Scientist: The target is ribosomal RNA large subunit methyltransferase H from Marinobacter nauticus.

Target sequence: MRLRLICVGQKMPDWVSAGYNDYARRMPPELPLELTEIPMAHRGKNPDISRLMQRESDAILSAAGTRDRVVALEVGGRPWSTEKLASQLENWQQDGRDVAFLVGGPDGLADACRQRADQQWSLSPLTLPHPLVRILLAEQLYRAWTITRNHPYHRA

Starting minibinder: NKEPYLNPGLSKAERKREYAEIYRRLARIFSGSPKLLREFTRYFIRFVLFVFGDDDDIEDLIRQFMSV

Colleague: Nothing here is measured in a lab; structures and outcomes alike are computed predictions.

Scientist: After the binder mutation Y43I, does it attach better than before?

Colleague: No, it is predicted to attach far less well. Tyr43, on the binder's second helix, rests against the target's Trp15, Pro129 and Leu132. A short, branched isoleucine may fail to span that patch, though this variant yields no reliable structure to check. Tyrosine stays.

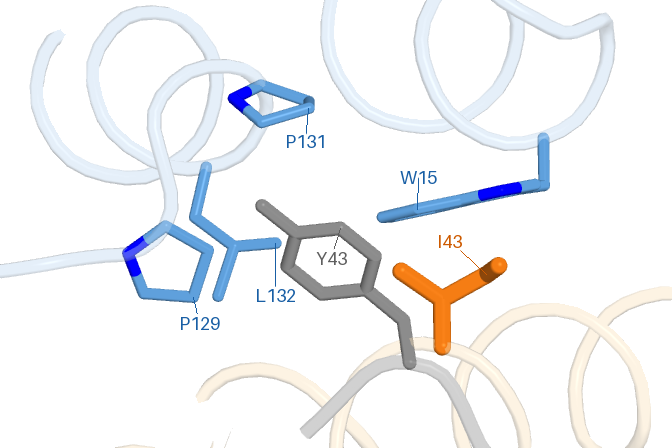
Y43I near target Trp15, Pro129 and Leu132, with the old side chain gray, the new one orange and target residues blue. These views use one predicted model apiece and draw its polar contacts as dashes; the text follows the consensus of the predictions, so the two can differ.

Scientist: True or false: Y43L changes binding very little.

Colleague: False; predicted binding deteriorates. Leucine still meets target Trp15 and Leu132 but loses Pro129, while binder Phe47 picks up target Leu128. Hydrophobicity alone seems insufficient without the ring's reach, and the working design is unchanged.

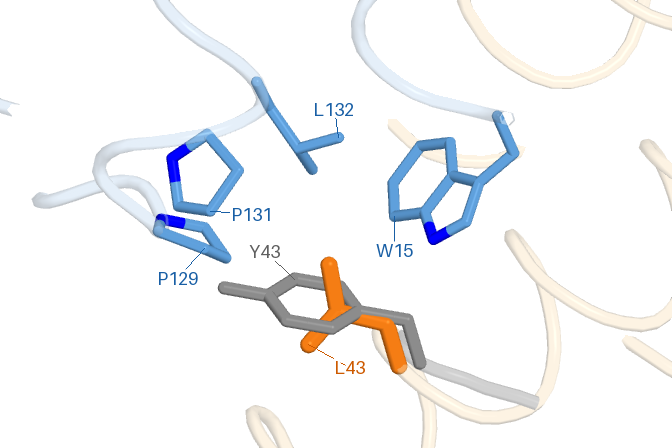
Y43L beside target Trp15, Pro129 and Leu132.

Scientist: Does the variant with I22Y, E39Y and Y43M lose or gain affinity?

Colleague: It loses a great deal of predicted affinity and is dropped. Originally, binder Ile22 in the first helix touches target Leu128, and binder Glu39 in the second touches target Trp15. The variant cannot be placed with confidence. Removing binder Tyr43 again is a plausible cause, but the three effects are inseparable.

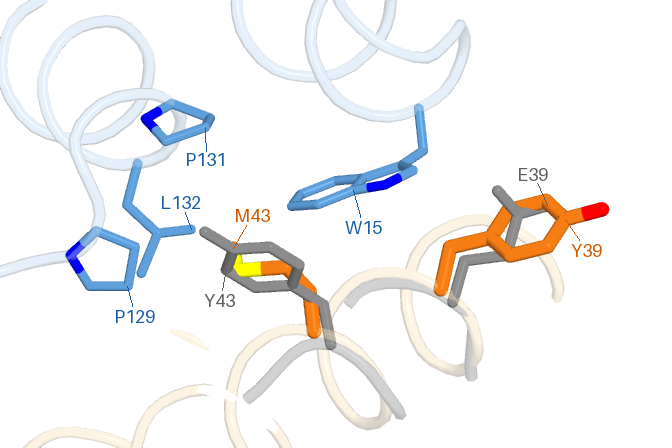
Y43M and E39Y with target Trp15, Pro129 and Leu132.

Scientist: Before I put Y5S on the order sheet, does it hurt binding?

Colleague: No, it is predicted to be essentially neutral. Tyr5, in the binder's opening loop, leans on target Thr127. Serine gives that up, and binder Pro4 loses its backbone hydrogen bond there. New contacts elsewhere, including binder Ile29 with target Asp22, may compensate. Tyrosine is retained.

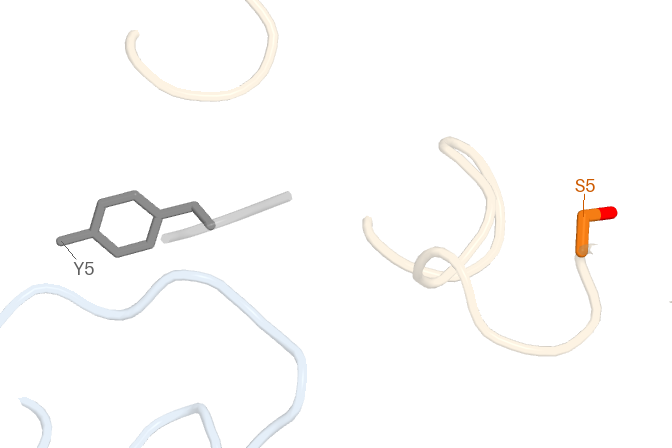
Y5S, with the old binder overlaid on the new pose and no target residue near enough to draw.

Scientist: Would E18W bind any differently from the working design?

Colleague: No, essentially no differently in the prediction. Binder Glu18, in the first helix, contacts target Leu126, and the larger tryptophan also covers Pro125. However, binder Tyr19 loses its hydrogen bond to the target's Thr127 backbone, perhaps cancelling the gain. The mutation is not kept.

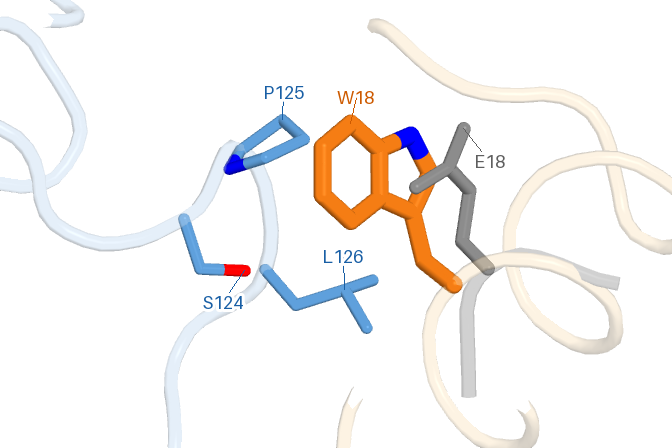
E18W alongside target Ser124, Pro125 and Leu126.

Scientist: Can I order L10V without worrying about losing binding?

Colleague: Yes, binding is expected to hold steady. Leu10 in the binder's loop only grazes target Leu126, whereas valine settles against it. Binder Asn7 also meets that leucine and shifts its hydrogen bond from the target's Pro125 backbone to that of Thr127. It looks like an even exchange, and the starting design stands.

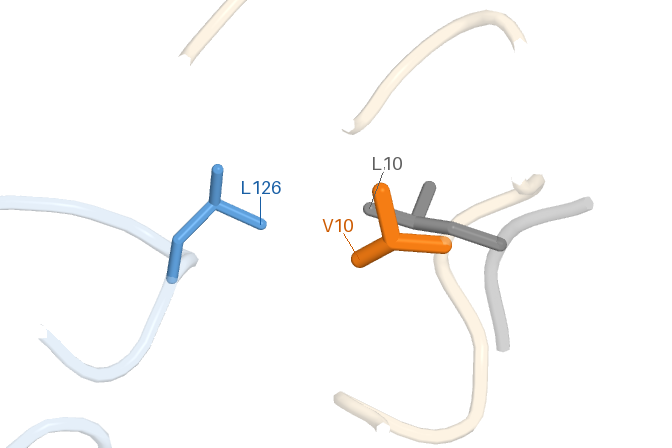
L10V next to target Leu126.

Scientist: Does the binder attach better after P4R?

Colleague: Yes, it is predicted to attach better. Binder Pro4 offers only a backbone hydrogen bond to target Thr127. Arginine preserves it, lies against target Pro106 and Asp107, and hydrogen-bonds to their backbone. Its length and hydrogen-bond donors probably let it engage this additional target loop. P4R enters the working design.

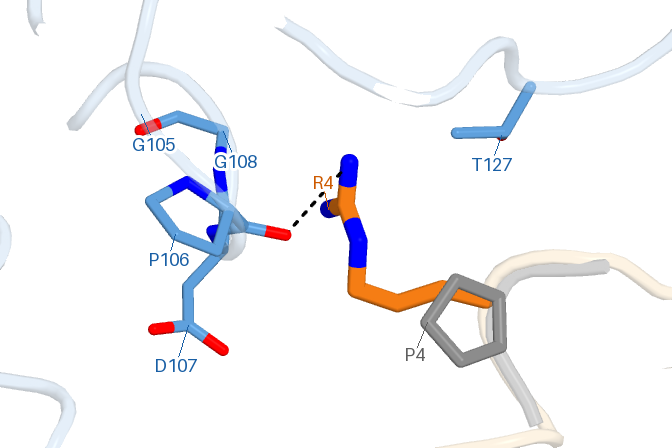
P4R with target Pro106, Asp107 and Thr127.

Scientist: True or false: adding L36Y makes little difference to binding.

Colleague: False; modelled binding improves. In the working design, Leu36 on the second helix contacts just target Trp15. Tyrosine extends across Asp14, Trp15 and Ala18, so broader coverage of that target helix may outweigh the loss of binder Tyr19's hydrogen bond. L36Y is carried forward.

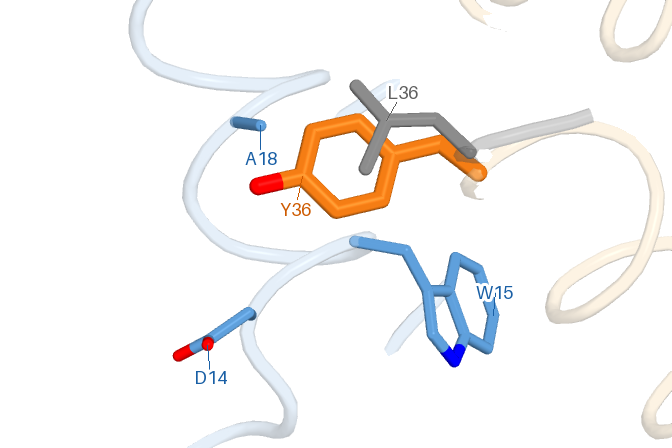
L36Y beside target Asp14, Trp15 and Ala18.

Scientist: Do L10F, F30R and Y36F together lose or gain affinity?

Colleague: They lose predicted affinity by a wide margin. Binder Phe10 adds target Leu126 to its Pro125 contact, while binder Phe36 keeps target Trp15 but trades Asp14 and Ala18 for Gly19. In the binder's first helix, Phe30 sits against target Trp15 and Gly19; arginine merely brushes target Asp22 and Arg26. Binder Ile29 also loses target Ile135 and Glu139. A charge beside this nonpolar patch may be costly, but no mutation is isolated, and none is kept.

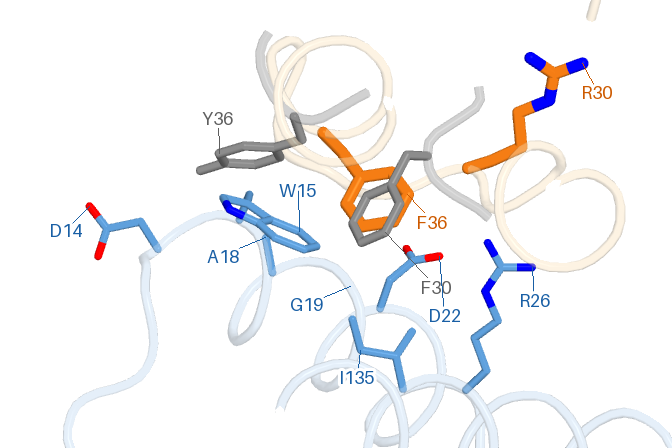
Y36F and F30R among target Asp14, Trp15, Ala18, Gly19, Asp22 and Arg26.

Scientist: Before I order R15M with F30L, does the pair hurt binding?

Colleague: No, it is predicted to help. In the binder's first helix, Met15 nestles against target Leu126, which arginine hardly reaches. Binder Leu30 only skims target Trp15 and Gly19, so a ring there appears dispensable. Binder Glu18 and Tyr19 gain hydrogen bonds to target Ser124 and the Thr127 backbone, respectively. A closer fit along that loop may explain the gain, though credit belongs to the pair. Both join the working design.

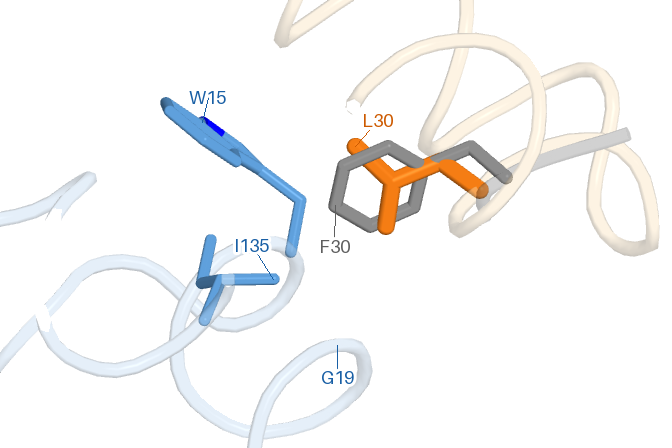
F30L near target Trp15, Gly19 and Ile135.

Scientist: Would E59Q make it bind any differently?

Colleague: No, computed binding is essentially the same. Position 59, on the binder's third helix, has no lasting target contact as glutamate or glutamine, which may be why removing the charge matters little. Glutamate stays.

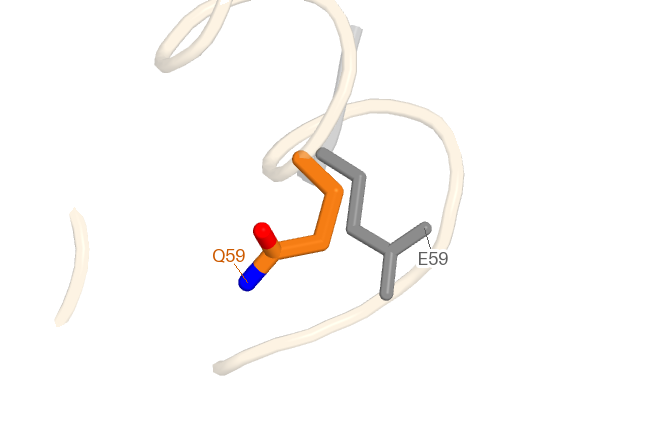
E59Q, with no target residue close enough to show.

Scientist: Can I order R4L, Y19T and F40Y together without losing binding?

Colleague: No, predicted binding drops sharply. Binder Leu4 keeps the backbone bond to target Thr127 but lacks arginine's bonds to Pro106 and Asp107. Binder Tyr19 contacts target Leu126 and Leu128 and bonds to the Thr127 backbone; threonine scarcely reaches Leu126. On the second helix, binder Tyr40 meets target Trp15 and Leu132 as phenylalanine does. The lost loop contacts are plausible causes, though a hydroxyl in a nonpolar patch could also cost something. All three are discarded.

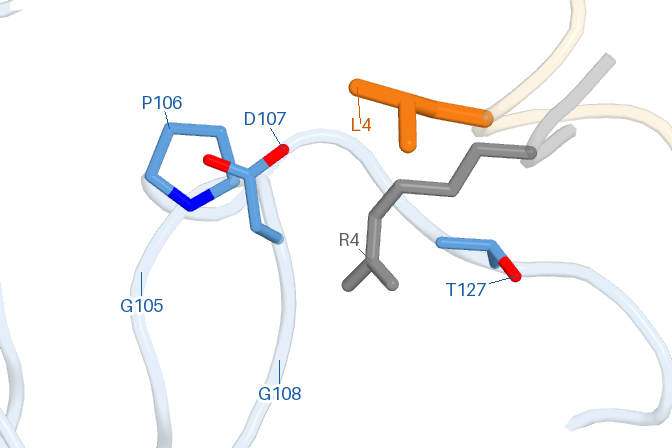
R4L with target Pro106, Asp107 and Thr127.

Scientist: Does the binder attach better with E39D?

Colleague: No, about as before, by prediction. The shorter aspartate preserves both the charge and the contact with target Trp15, and binder Leu30 now rests on that ring too. The working design keeps glutamate.

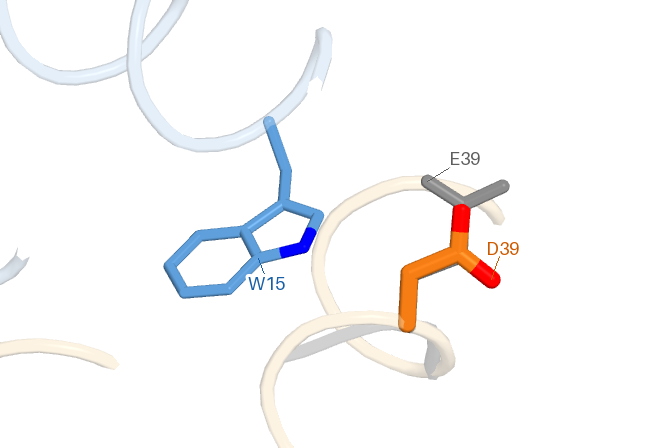
E39D beside target Trp15.

Scientist: True or false: combining K16M, F47H and I58V changes binding very little.

Colleague: False; predicted binding improves. His47, on the binder's second helix, lies against target Pro129 as phenylalanine does. Binder positions 16 and 58, in the first and third helices, have no persistent target contact before or after. Binder Ile29 gains target Gly19, but binder Glu18 and Tyr19 lose their hydrogen bonds. The contacts don't explain the improvement. All three mutations are carried forward.

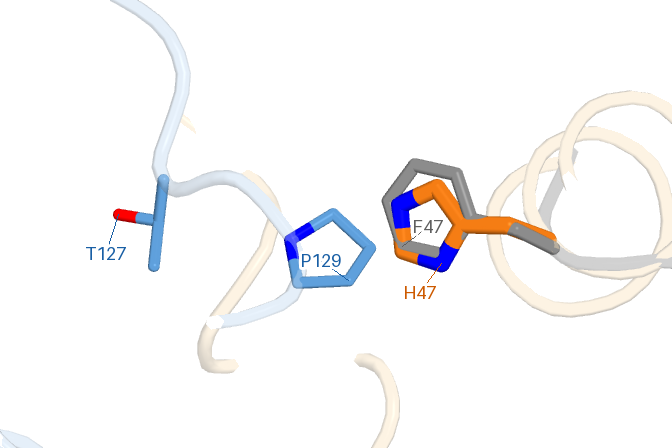
F47H near target Thr127 and Pro129.

Scientist: Does the variant with Y23F, R46D and S67A lose or gain affinity?

Colleague: Neither, as modelled. These positions, one on each binder helix, form no stable target contacts in either version, which may be why even a charge reversal is tolerated. None is adopted.

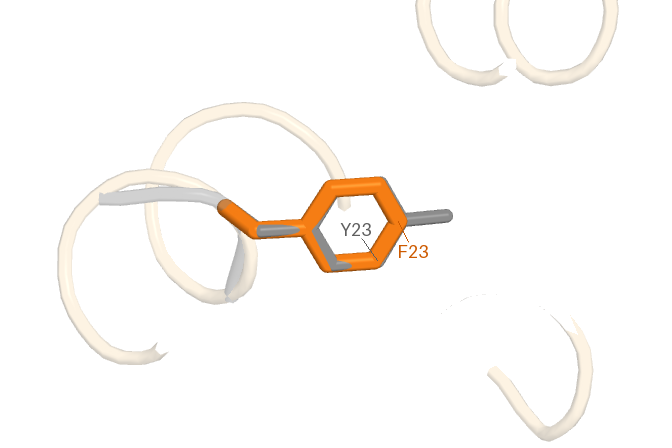
Y23F, with no target residue within drawing range.

Scientist: Before I order E39D on this working design, does it hurt binding?

Colleague: No, it is again predicted to be neutral. Either acid touches target Trp15. Binder Arg4 gains packing against target Pro106, while binder Ile29 loses target Gly19. Glutamate remains.

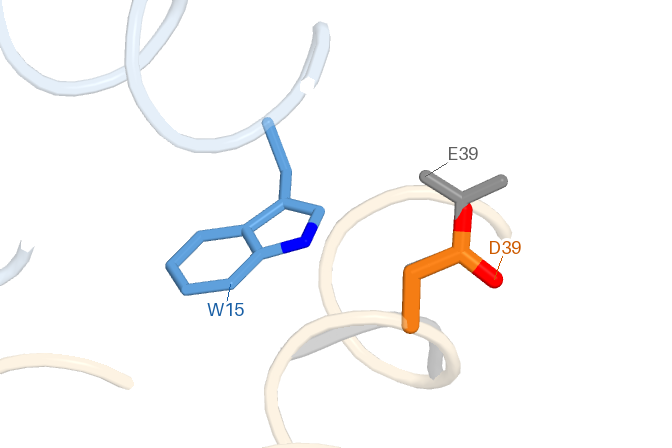
E39D in the updated working design, with target Trp15.

Scientist: Would I22V, R42D and Q64E together change binding?

Colleague: No, essentially no change is predicted. Binder Ile22 touches target Leu128 and Leu136, whereas the smaller valine reaches only Leu128. Binder positions 42 and 64, on the second and third helices, make no consistent target contact either way. The variant is set aside.

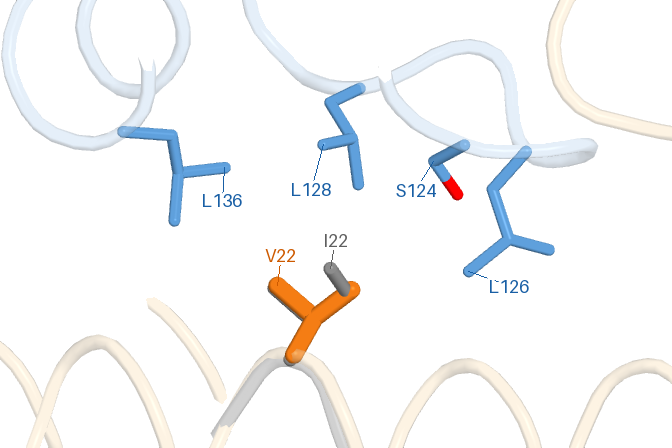
I22V among target Leu126, Leu128 and Leu136.

Scientist: Which design is best overall?

Colleague: The one carrying P4R, R15M, K16M, F30L, L36Y, F47H and I58V. It is predicted to bind far better than the start, with a confidently modelled interface.

Final sequence: NKERYLNPGLSKAEMMREYAEIYRRLARILSGSPKYLREFTRYFIRHVLFVFGDDDDVEDLIRQFMSV

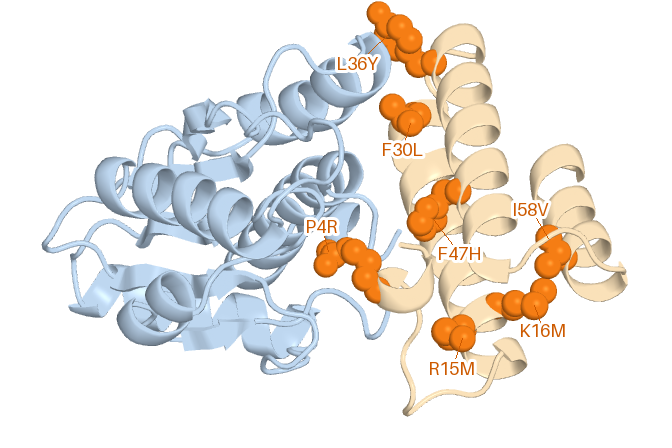
The final complex, with the target pale blue, the binder pale orange and side chains that differ from the start as orange spheres.

Scientist: What does this target want from a binder?

Colleague: The predictions favor broad aromatic coverage around target Trp15 and Leu132, supplied by binder Tyr36, Phe40, Tyr43 and Phe44. Single mutations support both tyrosines, each outperforming leucine. Alongside them, the binder's nonpolar Ile22, Leu26 and Ile29 cover the target helix bearing Ile135 and Leu136. Binder Arg28 forms a salt bridge with target Glu139, although its contribution is untested.

At the target's loops, the predictions favor a long hydrogen-bond donor, binder Arg4, reaching the backbone of target Pro106 and Asp107. Binder Met15 and Tyr19 against target Leu126, and binder His47 against target Pro129, also fit, though their support comes only from combined mutations.

They disfavor replacing binder Tyr43 with an aliphatic side chain. Less certainly, they warn against a charge at binder position 30, or removing Arg4 and Tyr19 together. Charge changes away from the interface, or extra bulk at binder position 18, bring no clear predicted benefit on their own.